The starting design is an antibody Fv set against a DUF3606 domain-containing protein from Rubrivivax sp.

Target: MTAPLHAHLAGRADTPPRIDIADPDDLSAWAERLDVQADELRDAVLQVGDEAEAVELVLKGSVTVSTSH

Starting design: VH: QVQLQESGPGLVKPSETLSLTCTVSGGSIKYQFWSWIRQPPGKGLEWIGYILPKGIYQYNPSLKSRVTISVDTAKNQFSLNLNSVTAADTAVYYCARNKVSVSPSGNLYLVMDVWGQGTPVTVSS VL: DIVMTQSPLSLPVTPGEPASMSCRSSQSLLDSRGDNYLDWYLQKPGQSPQLLIYLASNRASGVSDRFSGSGSGTNFTLKISRVEAEDVGVYYCMQDFQSPYTFGPGTKVDIK

Numbering is sequential along each chain. Binder residues are marked VH or VL, and unmarked ones belong to the target. All structures and binding effects here are computed, and experiments would be needed to confirm them.

The heavy chain grips a largely helical surface. VH Tyr31 lies across Asp43, Ala44, Gln47 and Leu59, while VH Phe33 and Leu52 cover Leu57 and Val58. In CDR-H3, VH Val100, Val102 and Leu108 surround Ala54, and VH Lys99 hydrogen-bonds to the Val48 backbone. This design is the current lead until a variant surpasses it.

## Variant 1

VH Phe33 rests on Leu57, VH Ser103 grazes Pro16, and VH Leu110 and VL Phe97 have no steady contact. What would you expect from VH Phe33Lys, Ser103Asp and Leu110Lys with VL Phe97Ser?

Prediction: Expect much weaker binding. No reliable pose emerges. Three hydrophobic side chains turn polar at once, and a charge against Leu57 is one plausible cost.

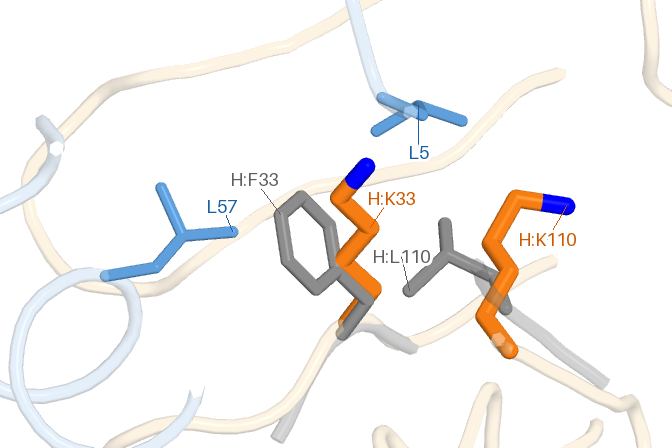
VH Phe33Lys and Leu110Lys near Leu5 and Leu57, laid onto the earlier pose, with old side chains gray, new ones orange and target residues blue. Here and below, any dashes link polar atoms that lie close in one sampled model; a bond that most other predictions lack is treated as absent in the text.

## Variant 2

VH Leu52 contacts Val58, VH Ser101 brushes Glu51 and Ala54, and VL Arg33 has no regular partner. Should VH Leu52Lys and Ser101Val with VL Arg33Leu improve the binder?

Prediction: No, expect a decline. The pose is uncertain, but lysine is probably a poor match for nonpolar Val58.

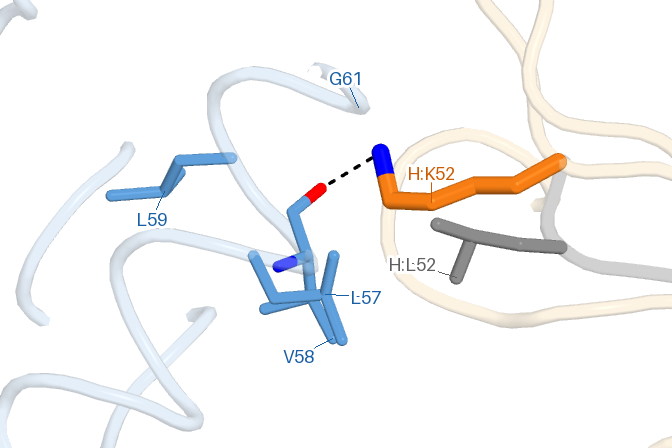
VH Leu52Lys beside Leu57, Val58, Leu59 and Gly61.

## Variant 3

VH Ser101 makes only glancing contact, and VH Asn107 and VL Tyr101 make no steady one. How do VH Ser101Leu and Asn107Trp with VL Tyr101Trp alter the interaction?

Prediction: It is diminished. The added bulk may be hard to accommodate, though without a dependable pose the cause stays open.

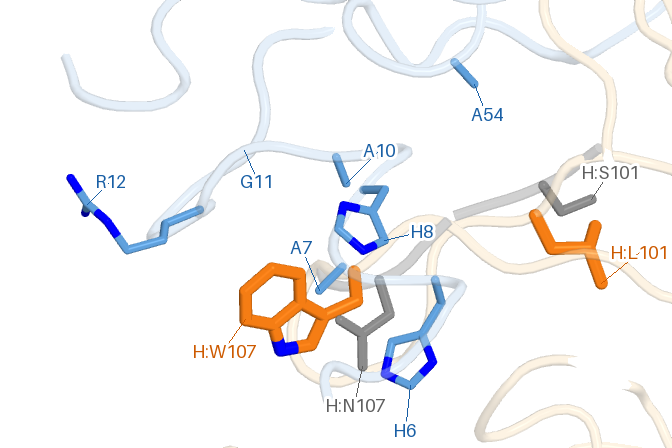
VH Asn107Trp and Ser101Leu with His6, Arg12 and Ala54.

## Variant 4

VH Phe33 covers Leu57, VH Val102 sits among Pro16, Glu51, Glu53 and Ala54, and VH Leu108 meets Glu53, Ala54 and Leu57. VH Gln58 has no steady partner. Are VH Phe33Tyr, Gln58Glu, Val102His and Leu108Tyr together affinity-enhancing or affinity-reducing?

Prediction: Expected to be reducing. The complex has no clear arrangement. Three packing residues become larger and more polar, which may spoil their fit.

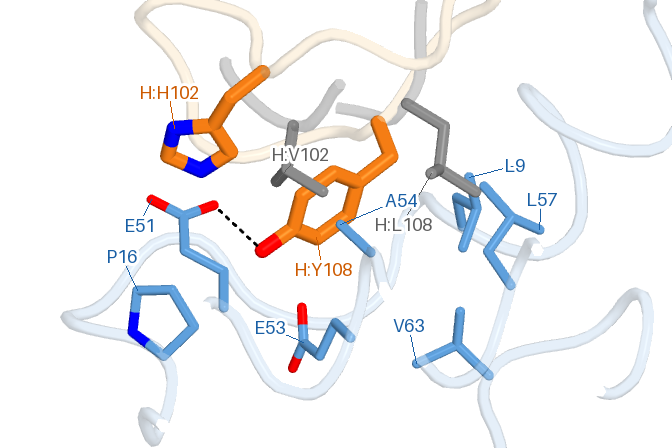
VH Leu108Tyr and Val102His near Pro16, Glu51, Ala54 and Leu57.

## Variant 5

VH Tyr31 spans Asp43, Ala44, Gln47 and Leu59, VH Gly27 skims Gln47, and VH Asn107 has no lasting contact. Is combining VH Gly27Glu, Tyr31Pro and Asn107Thr favourable for binding?

Prediction: Unfavourable. No trustworthy pose results. Proline lacks tyrosine's broad face and restricts the backbone, making it the likeliest culprit.

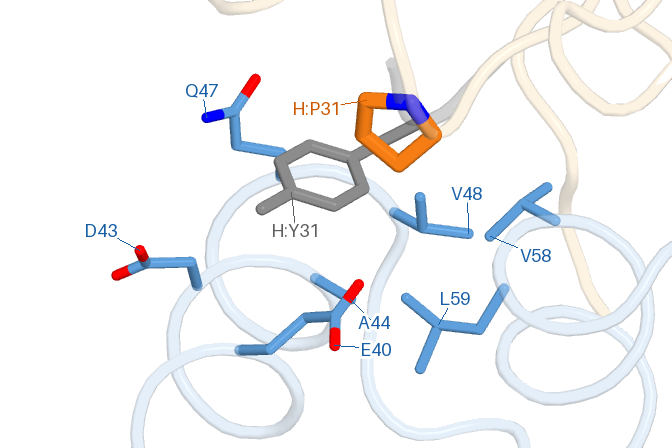
VH Tyr31Pro, laid onto the earlier pose, near Asp43, Ala44, Gln47 and Leu59.

## Variant 6

VH Leu52 lies on Val58, VH Pro104 just reaches Pro16, and VH Tyr109 has no consistent contact. Should VH Leu52Arg, Pro104Ala and Tyr109Met go into affinity maturation?

Prediction: No; they seem to undermine binding. The pose is again unresolved. A second setback with a positive charge at VH 52 suggests that it prefers a nonpolar residue.

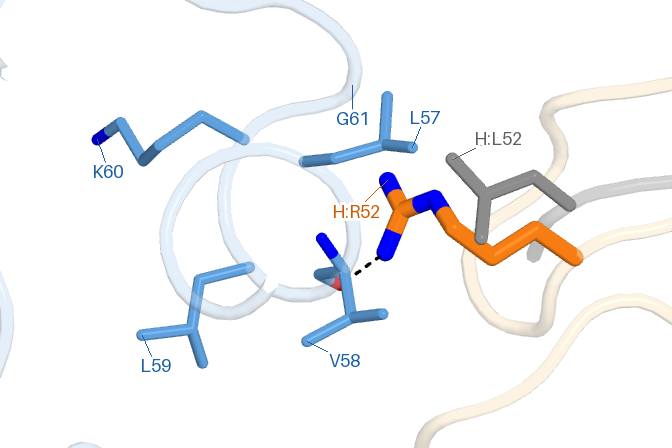
VH Leu52Arg beside Leu57, Val58 and Gly61.

## Variant 7

VH Ile56 touches Gly61, VH Val102 nestles by Pro16 and Ala54 with its backbone bonded to Glu51, and VH Asn107 is unengaged. What would you expect from VH Ile56Leu, Val102Ile and Asn107Ser?

Prediction: Expect roughly unchanged binding. VH Leu56 moves to Met1, VH Ile102 keeps only its packing on Glu51 and Ala54, and VH Ser107 grazes Leu9. VH Leu108 gains Leu5 and Leu9, while VH Lys99 loses its hydrogen bond. Gains and losses apparently cancel.

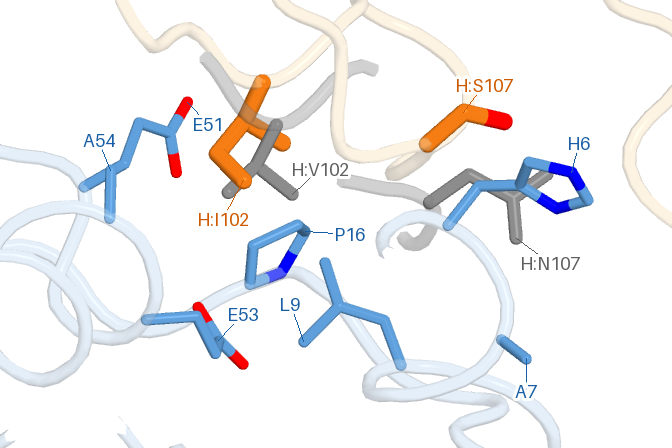
VH Val102Ile and Asn107Ser near Leu9, Pro16, Glu51 and Ala54.

## Variant 8

The backbone of VH Ser28 bonds to Gln47, VH Ile56 meets Gly61, and VH Leu108 covers Glu53, Ala54 and Leu57. Should VH Ser28Phe, Ile56Val and Leu108Ile improve the binder?

Prediction: No, expect no meaningful change. The pose shifts and hydrogen bonds to Gln47, Val48 and Glu51 disappear. VH Val56 keeps Gly61 and VH Ile108 keeps Glu53 and Leu57, so similar aliphatic side chains may preserve enough packing.

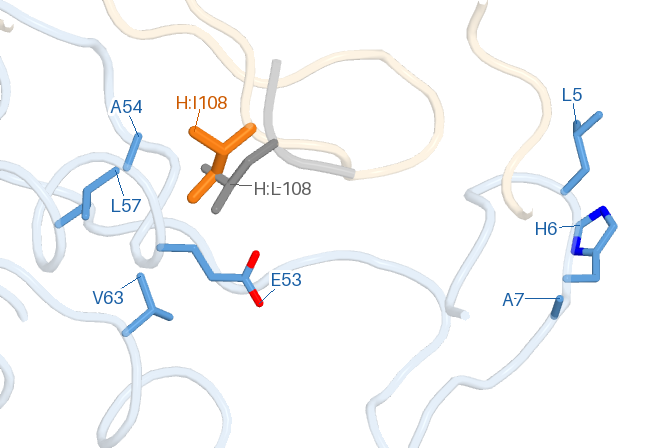
VH Leu108Ile near Glu53, Ala54 and Leu57.

## Variant 9

VH Val100 sits on Ala54, while VH Asn107 and VL Arg33 have no steady partners. How do VH Val100Pro and Asn107Ser with VL Arg33Asn alter the interaction?

Prediction: It is enhanced, and this becomes the current lead. VH Pro100 contacts both Val48 and Ala54, VH Ser107 grazes Leu9, and VL Asn33 brushes Leu9, Gly11 and Arg12. VH Leu108 reaches Leu9, and new hydrogen bonds join VH Gln58 to Thr2 and VL Phe97 to His6. Although some packing on Glu53 and Ala54 is lost, a stiffer loop and a wider hold on the target's N-terminal region may explain the gain.

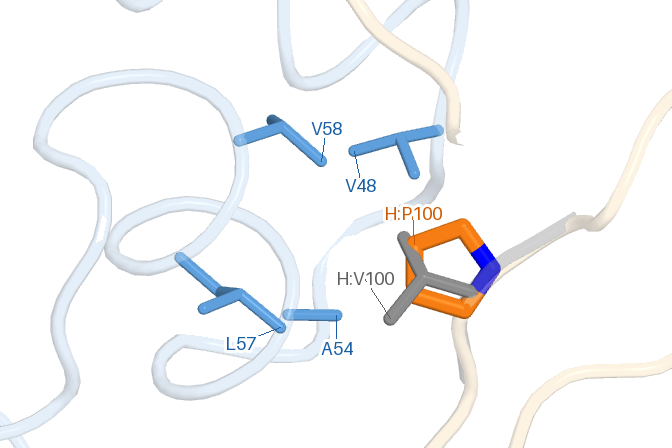
VH Val100Pro among Val48, Ala54, Leu57 and Val58.

## Variant 10

VH Leu108 now bridges Leu5, Leu9 and Leu57, and VH Leu110 touches Leu5. VH Gly106 and VL Asn33 lie lightly near Leu9 and Arg12. Are VH Gly106Ala, Leu108Lys and Leu110Met with VL Asn33Gln affinity-enhancing or affinity-reducing?

Prediction: Expected to be reducing. VH Lys108 forms a salt bridge with Glu53 but leaves all three leucines, and VH Met110 and VL Gln33 lose contact. The ion pair probably cannot repay the lost hydrophobic packing.

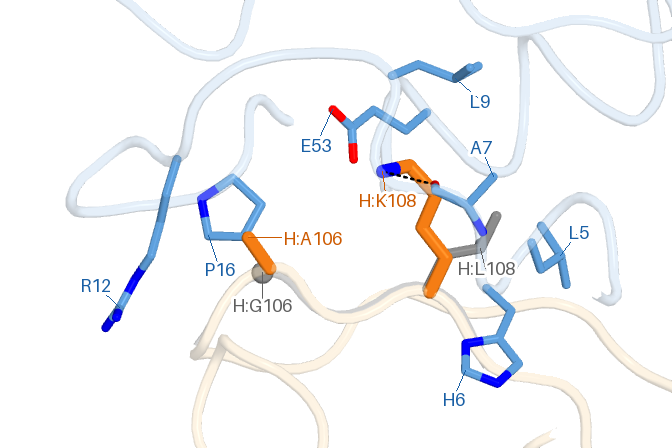
VH Leu108Lys and Gly106Ala near Leu5, Leu9, Arg12 and Glu53.

## Variant 11

VH Phe33 contacts Leu5 and Leu57, VH Leu110 also meets Leu5, and VH Ser101 skims Glu51. Is combining VH Phe33Thr, Ser101Gln and Leu110Phe favourable for binding?

Prediction: Unfavourable. No convincing pose is found. Threonine is likely too small and polar to replace the ring against these leucines.

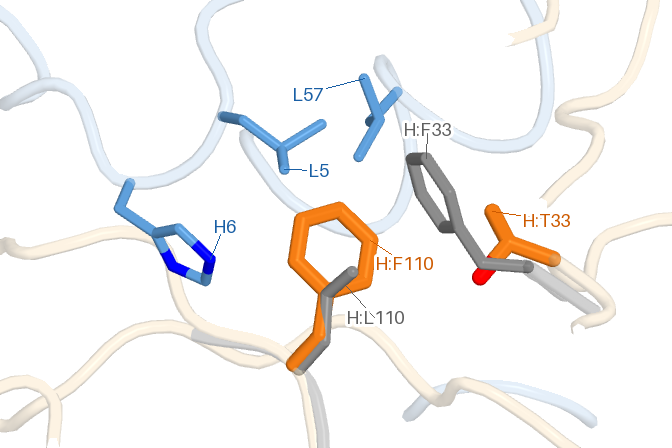
VH Leu110Phe and Phe33Thr near Leu5, His6 and Leu57.

## Variant 12

VH Ile29 and VL Ala60 have no steady target contact, and VL Asp96 only grazes His6. Should VH Ile29Val with VL Ala60Tyr and Asp96Thr go into affinity maturation?

Prediction: Yes; they seem to boost binding, and all three enter the current lead. The contacts are essentially unchanged and do not explain the improvement.

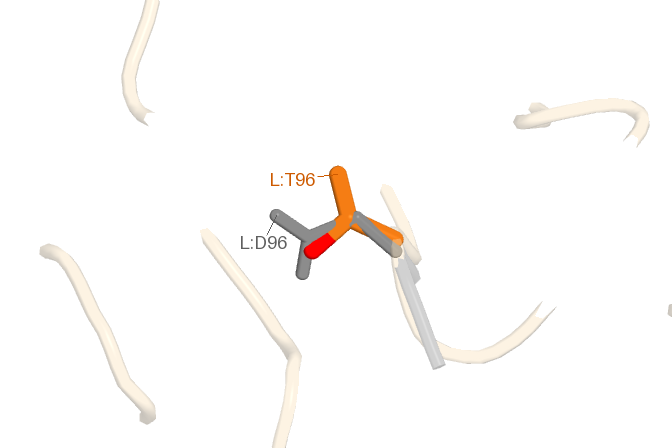
VL Asp96Thr, with no target residue close enough to be drawn.

## Variant 13

VH Ile56 covers Met1 and Gly61, VH Ser101 brushes Glu51 and Ala54, and VH Leu110 rests on Leu5. What would you expect from VH Ile56Gly, Ser101Gly and Leu110Phe?

Prediction: Expect weaker binding. VH Gly56 loses contact, VH Phe110 trades Leu5 for Leu57, and VL Tyr37 and Phe97 lose interactions with His6. Both variants carrying VH Phe110 decline, so its ring may unsettle the hold on this helix.

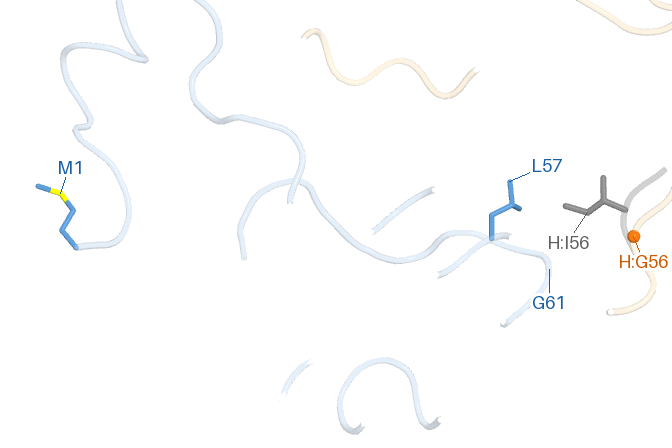
VH Ile56Gly near Met1, Leu57 and Gly61.

## Variant 14

VH Lys54 lies along Leu59, Lys60 and Gly61, VH Ile56 covers Met1 and Gly61, and VH Tyr57 shares a backbone hydrogen bond with Met1. VL Gln98 is unengaged. Should VH Lys54Arg, Ile56Gly and Tyr57Pro with VL Gln98Glu improve the binder?

Prediction: Yes, improvement expected, and the current lead takes all four. VH Arg54 forms a salt bridge with Glu40 and bonds to the Leu59 backbone, as its branched guanidinium group allows. VH Leu52 picks up Gly61. These gains plausibly outweigh the loss of Met1, and they suggest that VH Gly56 alone need not cause a decline.

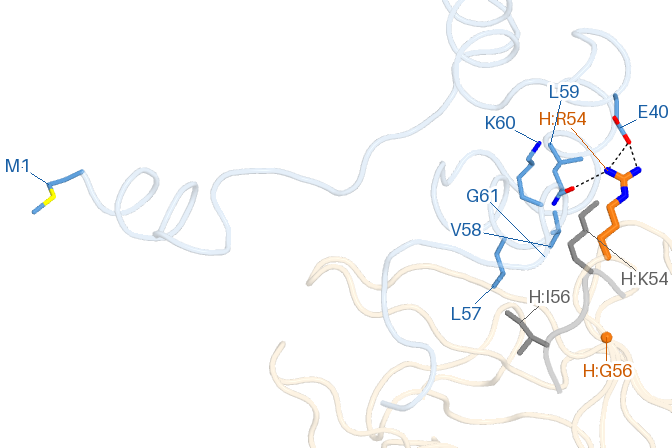
VH Lys54Arg and Ile56Gly with Met1, Glu40, Leu59 and Gly61.

## Variant 15

VH Gln32 hydrogen-bonds to the Gln47 backbone, VH Gln58 now lacks a steady partner, and VH Ser101 grazes Glu51 and Ala54. How do VH Gln32Phe, Gln58Glu and Ser101Lys alter the interaction?

Prediction: It is enhanced, and these edits join the current lead. VH Phe32 lies against Gln47 and Val48, and VH Pro100 gains Val58. This nonpolar packing may be worth more than the hydrogen bonds lost by VH Gln32 and Lys99. VH Glu58 only skims Thr2, and VH Lys101 stays near Glu51 without a salt bridge.

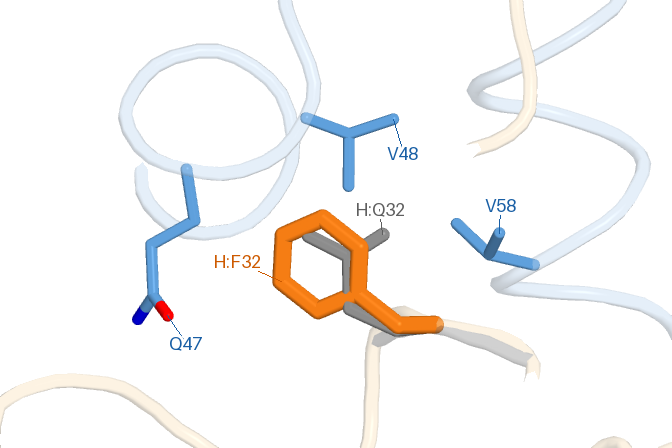
VH Gln32Phe near Gln47, Val48 and Val58, with the old binder laid onto the new pose.

## Variant 16

VH Leu52 fits against Leu57, Val58 and Gly61, VL Asp31 contacts His6, and VL Ser32 brushes Ala10 and Gly11. Are VH Leu52Phe with VL Asp31Leu and Ser32Asp affinity-enhancing or affinity-reducing?

Prediction: Expected to be strongly reducing. VH Phe52 loses Leu57, although VL Leu31 keeps His6. VH Tyr31 leaves Leu59, and VL Asn33 loses a hydrogen bond to the Gly11 backbone. The ring may fit poorly, but the light-chain edits could matter as much.

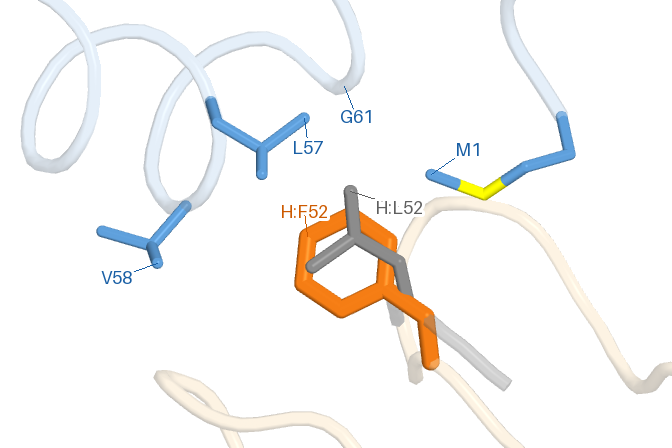
VH Leu52Phe beside Leu57, Val58 and Gly61.

## What the target wants

The best design is variant 15, which also carries the edits of variants 9, 12 and 14. It is predicted to bind far better than the start, with a confidently modelled interface.

Final design: VH: QVQLQESGPGLVKPSETLSLTCTVSGGSVKYFFWSWIRQPPGKGLEWIGYILPRGGPEYNPSLKSRVTISVDTAKNQFSLNLNSVTAADTAVYYCARNKPKVSPSGSLYLVMDVWGQGTPVTVSS VL: DIVMTQSPLSLPVTPGEPASMSCRSSQSLLDSNGDNYLDWYLQKPGQSPQLLIYLASNRYSGVSDRFSGSGSGTNFTLKISRVEAEDVGVYYCMQTFESPYTFGPGTKVDIK

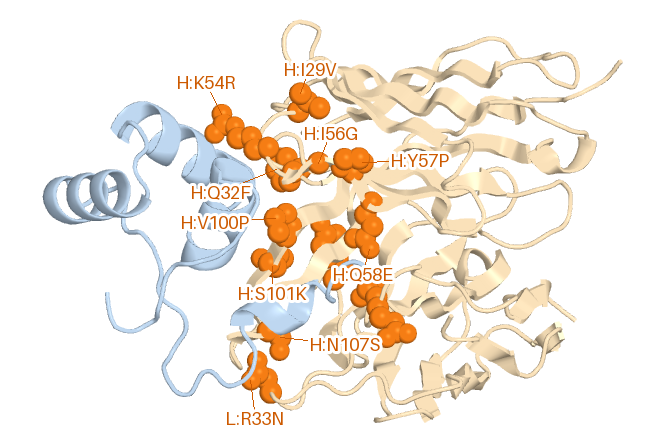
The final complex, with the target pale blue, the binder pale orange and side chains that differ from the start as orange spheres.

The predictions favor a well-fitted hydrophobic center. VH Phe33, Leu52, Pro100, Leu108 and Leu110 cover Leu5, Leu9, Val48, Ala54, Leu57 and Val58. Aromatic VH Tyr31 and Phe32 extend this over Gln47 and Val48, and compact VH Val102 sits by Pro16 and Glu51.

At the rim, they favor polar groups with specific partners: VH Arg54 with Glu40 and the Leu59 backbone, VH Tyr31 with Asp43, and VL Asn33 with the Gly11 backbone. VL Asp31, Tyr37 and Phe97 gather around His6.

They disfavor charge at VH 33, 52, 108 and 110, larger rings in place of the central leucines, and loss of the ring at VH 31 or 33. Because every variant combines several edits, these preferences are inferences from the overall pattern.